# Side-chain swaps in a minibinder for a DUF503 protein

The starting design is a 93-residue minibinder that rests its second and third helices against a DUF503 domain-containing protein from a candidate division WOR-3 bacterium. All structures and binding effects here are computed; none are measured.

Target sequence: MTVNLLIIDCLCGNGHSLKDKRRFLNSLFAQLKKEFNISIVEIDYQDLWQRSKLAICFVNNSSENSFKTKNNLLKFLENYPNFTILDYHYQKLY

Starting design: PTDEELREIVRRMVAAVAKRDGPELLRRANAAAARSDDPEIGRLPEAGRFIIKKINEAVDQVIAAGDYTEAEKLRIEDLARSLAIRLMYSMLQ

Predicted complex (target, then binder):
């Protein structure tokens, strides 16, 4: 069993309000949860219209599967319209 | 291959992409900046999409040209993604 943390620093959406950003993130979170068994939340920049820091937590049954899931999450985000990864950090907690 | 050999393969691949595709990356980033109210932020999405596309194409070629295990392929992809982000910032500075 592994417990994994992926932190994403990002630009999200092209909106002109916090409401636009919330709508964008809610849609992104819903699509991520359909594709992946994860927990996700915004952990910083809540007051900025286009900047966000996202925390993703997930469990897996092996380090190999955890690394595969991490890569697939990053691939999904790389291809998501109006989402730009500025940096990321991955840490296996267990 | 050892992990250090994989790192070197990826470094050479990224250097080749930077040399070949760097001018177009800058041209696209500058065009996006010119259309933006905040040029510093406005160029990042276009630069990111372009460099990730070019790096992923190069990764596919490297993987196809070699005989890598699944673990090695995942390692190559991870190393390439990390270096692509750094390359984008280096070229836009």
């Amino acid at each position: 069993m592994t417990v994994n943390l992926l932190i994403i620093d990002c630009l999200c959406g092209n909106g002109h309000s916090l409401k636009d950003k919330r709508r964008f993130l809610n849609s992104l979170f819903a699509q991520l949860k359909k594709e992946f068994n994860i927990s996700i939340v915004e952990i910083d920049y809540q007051d900025l219209w286009q900047r966000s820091k996202l925390a993703i937590c997930f469990v897996n049954n092996s380090s190999e599967n955890s690394f595969k899931t991490k890569n697939n999450l990053l691939k999904f985000l790389e291809n998501y319209p109006n989402f730009t990864i500025l940096d990321y950090h991955y840490q296996k907690l267990y | 291959p050892t992990d250090e050999e994989l790192r070197e393969i990826v470094r050479r691949m990224v250097a080749a992409v930077a040399k070949r595709d760097g001018p177009e990356l800058l041209r696209r980033a500058n065009a996006a900046a010119a259309r933006s109210d905040d040029p510093e932020i406005g160029r990042l999405p276009e630069a990111g999409r372009f460099i990730i596309k070019k790096i992923n194409e190069a990764v596919d070629q490297v993987i196809a040209a070699g005989d890598y295990t699944e673990a090695e392929k995942l390692r190559i992809e991870d190393l390439a993604r990390s270096l692509a982000i750094r390359l984008m910032y280096s070229m836009l500075q």

On binder helix 2, Ile41, Leu44 and Pro45 gather around target Leu11, while Ile52 meets target Glu78. Helix 3 lies along the target's helical stretch from Phe67 to Glu78 and reaches its strand residues Leu86 and Tyr88. Every swap is made in the binder, on the running best, which is initially this design.

## Step 1: Ile41 and Arg81

Q: Are proline in place of Ile41 and lysine in place of Arg81 expected to increase affinity?

A: No; a large decrease is expected. Ile41 touches target Leu11, while Arg81 lies against target Leu74 and Tyr88 and forms a salt bridge with target Glu78. The variant cannot be placed reliably. Proline may disturb helix 2, and lysine lacks arginine's broad, flat tip, but their effects cannot be separated.

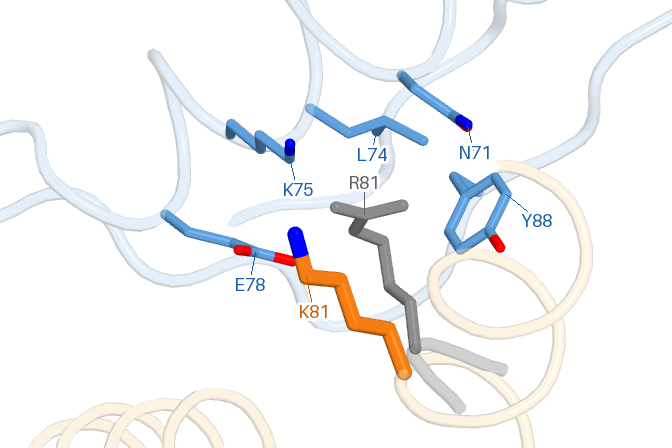
Lysine (orange) in place of Arg81 (gray), overlaid on the earlier pose, with target Leu74, Glu78 and Tyr88 in blue. In every panel, a dashed line is a polar contact in that particular model; only those that persist from model to model count as bonds in the text.

## Step 2: Arg75

Q: Should asparagine in place of Arg75 be considered a predicted downgrade from the running best?

A: Yes, a downgrade. Arg75 only grazes target Phe67, yet with asparagine the binding geometry becomes uncertain. So faint a contact does not explain the loss.

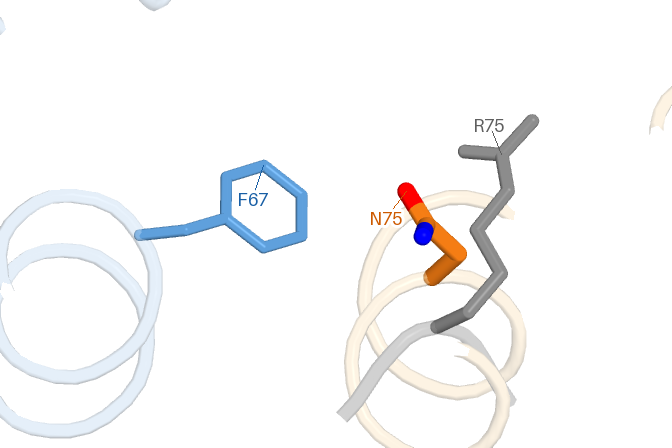
Asparagine in place of Arg75, near target Phe67.

## Step 3: Glu77

Q: How is methionine in place of Glu77 predicted to fare against the running best?

A: It fares far worse. Glu77 makes a salt bridge with target Lys75, and no dependable complex emerges after the swap. Neutral methionine cannot supply that charge pairing, which probably contributes.

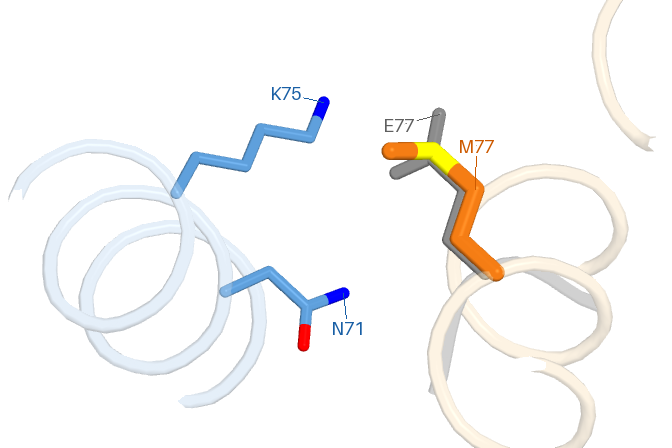
Methionine in place of Glu77, overlaid on the earlier pose beside target Asn71 and Lys75.

## Step 4: Ile85

Q: Is glutamate in place of binder Ile85 expected to strengthen binding?

A: No; much weaker binding is expected. The isoleucine sits against target Tyr88, whereas the variant finds no convincing placement. Burying a charge beside that ring, with acidic target Asp87 nearby, is plausibly costly.

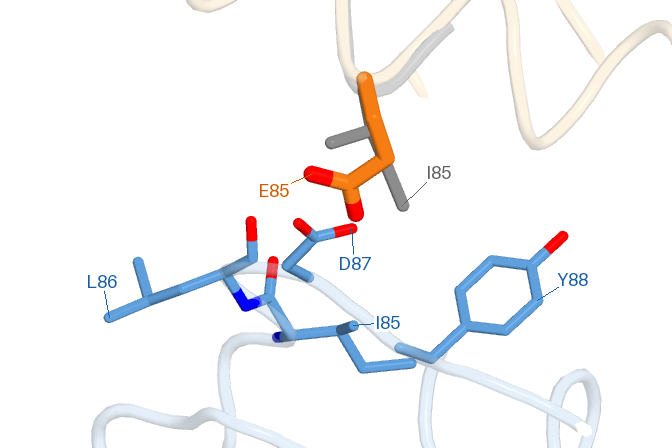
Glutamate in place of binder Ile85, overlaid on the earlier pose near target Asp87 and Tyr88.

## Step 5: Glu77 and Asp78

Q: Do serine in place of Glu77 and valine in place of Asp78 amount to a predicted downgrade?

A: Yes, a downgrade. Glu77 pairs with target Lys75, while Asp78 touches the target's Phe67, forms a salt bridge with its Lys70 and hydrogen-bonds to its Tyr88. The variant's position is unresolved. Removing both acids presumably leaves the lysines unpartnered, though neither swap can be blamed alone.

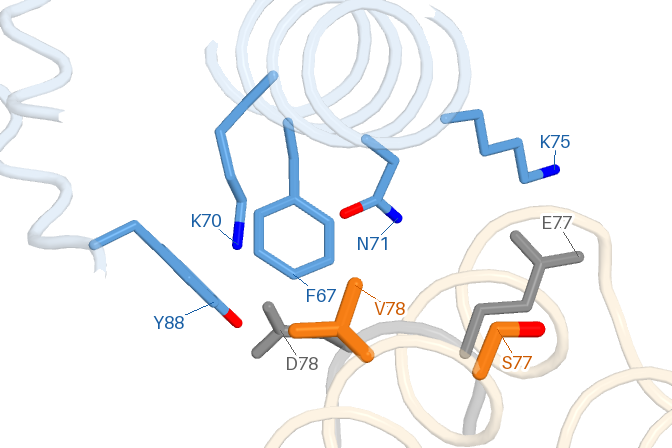
Serine in place of Glu77 and valine in place of Asp78, overlaid on the earlier pose near target Lys70, Lys75 and Tyr88.

## Step 6: Leu74

Q: How does phenylalanine in place of binder Leu74 fare in the predictions?

A: It fares much worse. The leucine nestles among target Phe67, Lys68 and Asn71, with a backbone hydrogen bond to that asparagine. No trustworthy pose appears with phenylalanine, whose rigid ring may not fit this space.

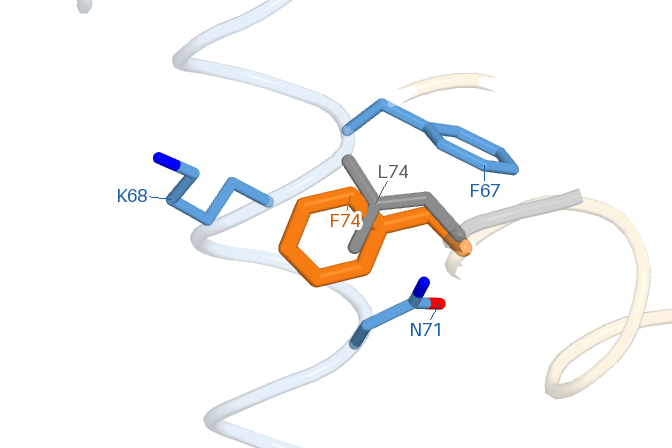
Phenylalanine in place of binder Leu74, overlaid on the earlier pose among target Phe67, Lys68 and Asn71.

## Step 7: Ile85

Q: Is tryptophan in place of binder Ile85 expected to raise affinity?

A: No; a steep drop is expected. Isoleucine's contact with target Tyr88 gives way to an uncertain arrangement. Tryptophan is largely nonpolar but much bulkier, suggesting that size matters here as well as polarity.

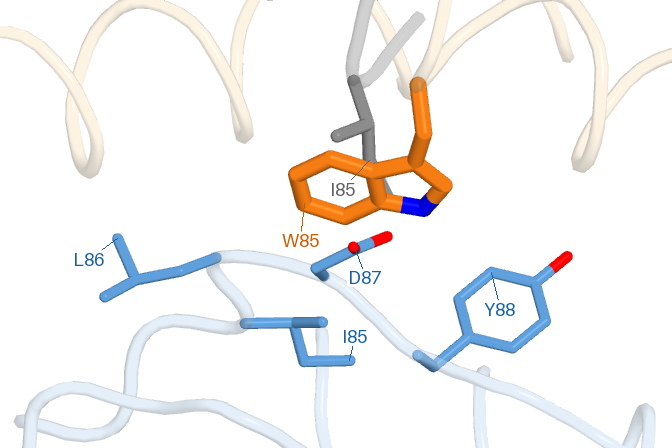
Tryptophan in place of binder Ile85, near target Leu86, Asp87 and Tyr88.

## Step 8: Leu74

Q: Is glutamine in place of binder Leu74 a predicted downgrade?

A: Yes, a large one. Leucine's fit against target Phe67, Lys68 and Asn71 has no reliable counterpart in the variant. Glutamine is similar in size but polar; together with step 6, this suggests the site needs both leucine's shape and its nonpolar surface.

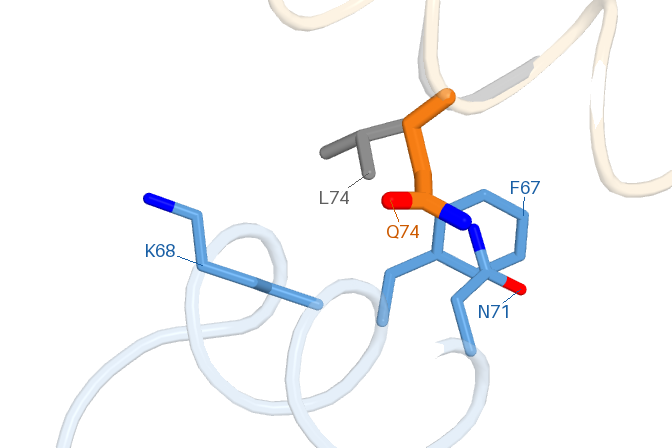
Glutamine in place of binder Leu74, overlaid on the earlier pose among target Phe67, Lys68 and Asn71.

## Step 9: Ile52 and Ile85

Q: How is a binder with histidine in place of Ile52 and methionine in place of Ile85 predicted to fare?

A: It fares worse. The isoleucines meet target Glu78 and Tyr88 respectively, and the variant does not settle into a clear pose. Histidine's ring or methionine's flexibility could impair the fit; this step cannot tell which.

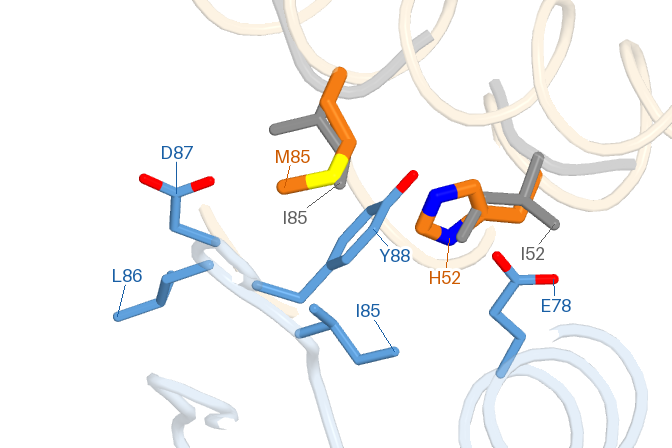
Histidine in place of Ile52 and methionine in place of binder Ile85, with target Glu78 and Tyr88.

## Step 10: Ser82

Q: Is arginine in place of Ser82 expected to increase affinity?

A: Yes, an increase is expected, and this becomes the running best. Serine merely brushes target Tyr88. Arginine lies against that residue, hydrogen-bonds to its backbone and forms a salt bridge with target Asp87. Its reach and positive charge seem to outweigh the loss of packing between binder Tyr89 and target Leu86.

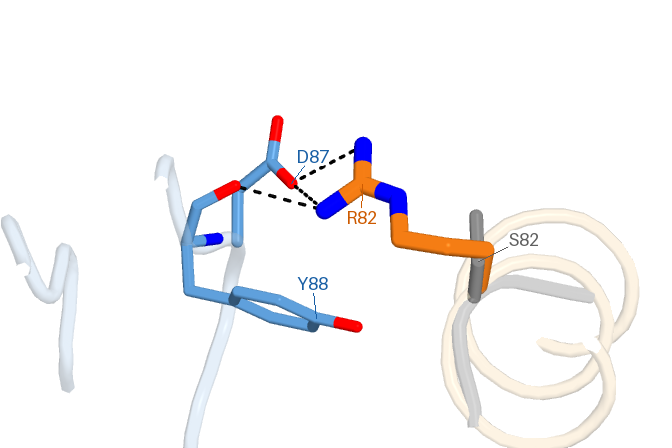
Arginine in place of Ser82, with target Asp87 and Tyr88.

## Step 11: Arg82

Q: Should threonine in place of Arg82 count as a predicted downgrade?

A: Yes, a severe one, so arginine stays. The variant has no well-defined pose, and threonine is probably too short to reproduce arginine's contacts with target Asp87 and Tyr88. Since the original serine is also short, threonine's branching, often awkward in helices, may add to the cost.

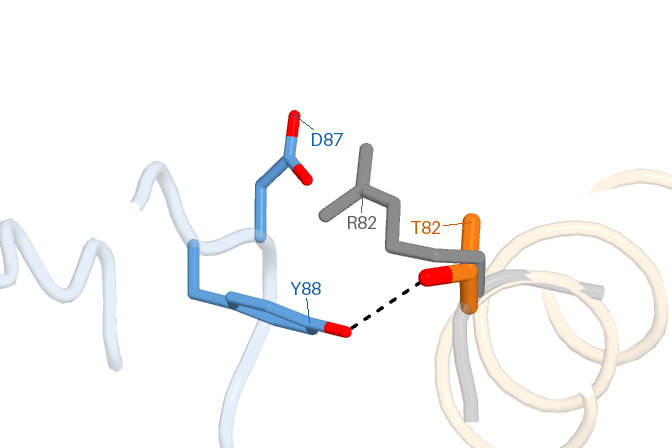
Threonine in place of Arg82, with target Asp87 and Tyr88.

## Step 12: Ile52

Q: How is threonine in place of Ile52 predicted to compare with the running best?

A: It fares better and is carried forward with Arg82. Both side chains rest against target Glu78, so the contacts leave the gain unexplained. A smaller, more polar residue may simply suit that charged neighbor.

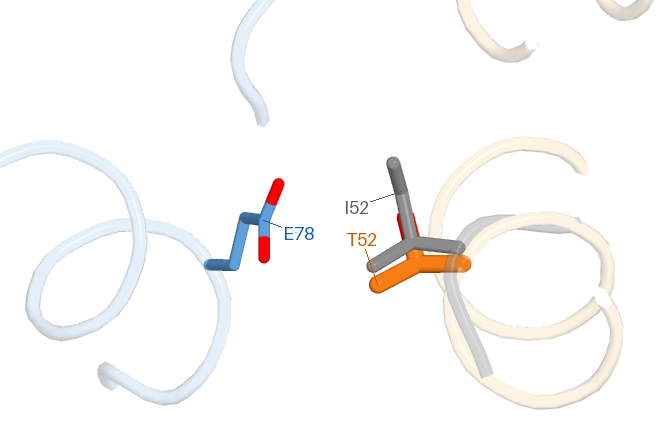
Threonine in place of Ile52, beside target Glu78.

## Step 13: Pro45 and Tyr89

Q: Are methionine in place of Pro45 and phenylalanine in place of Tyr89 expected to tighten binding?

A: Yes, tighter binding is expected, and both join the running best. Methionine keeps proline's contact with target Leu11 and also reaches target Asn82. Phenylalanine lies against target Leu86 but lacks tyrosine's hydrogen bond to that residue's backbone. Elsewhere, binder Ile41 gains contact with target Gln50, and binder Arg82 loses its salt bridge to target Asp87. Broader packing or a more regular helix 2 could explain the gain, but neither swap earns the credit alone.

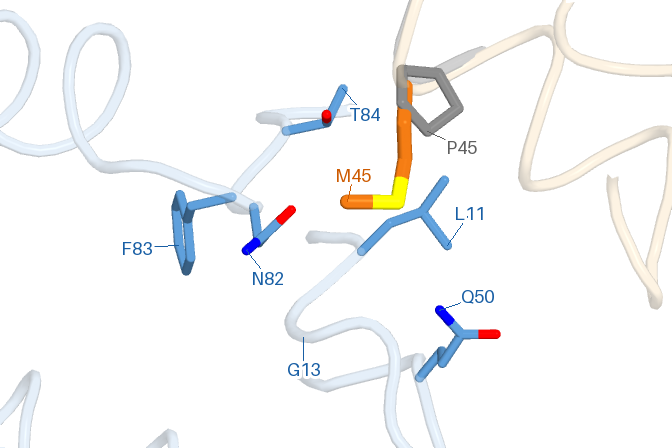
Methionine in place of Pro45, near target Leu11, Gln50 and Asn82.

## Step 14: Met45

Q: Is glutamate in place of Met45 a downgrade in the predictions?

A: Yes, a large one. Methionine touches target Leu11 and Asn82. With glutamate the binder shifts: the new residue hydrogen-bonds to target His89 and touches target Gln91, while binder Ile41 leaves target Leu11. A charge seems poorly suited to the nonpolar patch, and new contacts need not mean a better design.

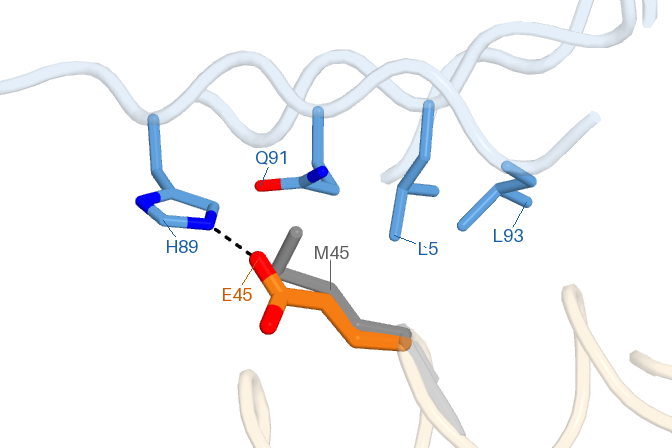
Glutamate in place of Met45, with the old binder overlaid on the new pose near target His89 and Gln91.

## Step 15: Met91

Q: How is leucine in place of Met91 predicted to fare?

A: It fares about equally, and the running best keeps methionine. Neither residue makes lasting contact with the target, which probably explains why this conservative swap matters so little.

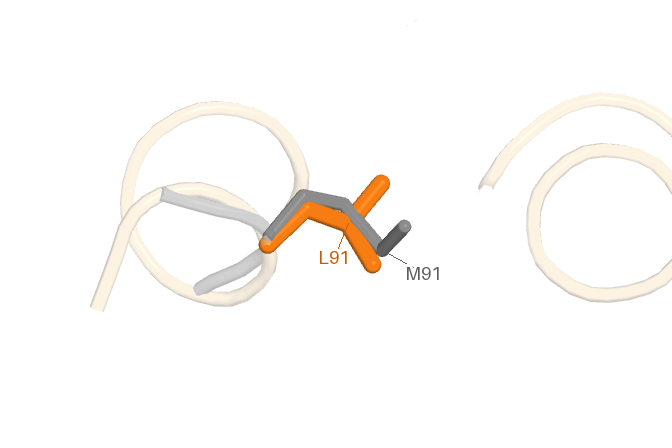
Leucine in place of Met91, with no target residue close enough to draw.

## Step 16: Asp78

Q: Is glycine in place of Asp78 expected to improve affinity?

A: No; a large decrease is expected. Aspartate engages target Phe67, Lys70 and Tyr88, and without it the binder's placement is uncertain. Glycine has no side chain to offer them and may also loosen helix 3.

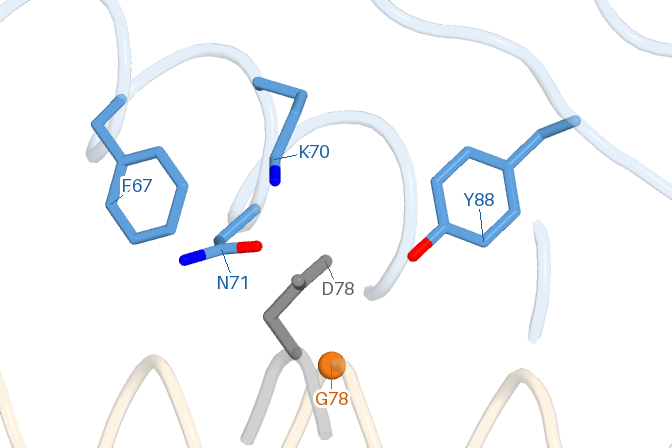
Glycine in place of Asp78, near target Phe67, Lys70 and Tyr88.

## What this target wants from a binder

The overall best comes from step 13 and carries Met45, Thr52, Arg82 and Phe89. It is predicted to bind far better than the starting design, with a confidently modelled interface.

Final design: PTDEELREIVRRMVAAVAKRDGPELLRRANAAAARSDDPEIGRLMEAGRFITKKINEAVDQVIAAGDYTEAEKLRIEDLARRLAIRLMFSMLQ

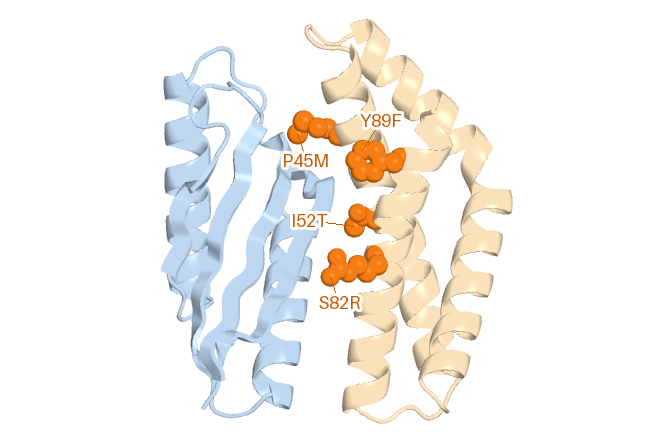
The final complex, with the target pale blue, the binder pale orange and side chains that differ from the start as orange spheres.

On binder helix 2, the predictions favor nonpolar Ile41, Leu44 and Met45 around target Leu11. Small, polar Thr52 suits target Glu78, which also hydrogen-bonds to binder Asn56.

On helix 3, they favor medium-sized aliphatic residues: Leu74 against target Phe67, and Ile85 against target Tyr88. Binder Asp78 and Arg81 complement the charges of target Lys70 and Glu78, and long Arg82 reaches target Tyr88. Binder Phe89 covers target Leu86, though its separate benefit is untested. Binder Arg75 and Glu77 are worth keeping, although neither is among the final design's main contacts.

The predictions argue against glutamate at binder positions 45 or 85, bulky rings at 74 or 85, glutamine at 74, threonine at 82, and removing the acids at 77 and 78.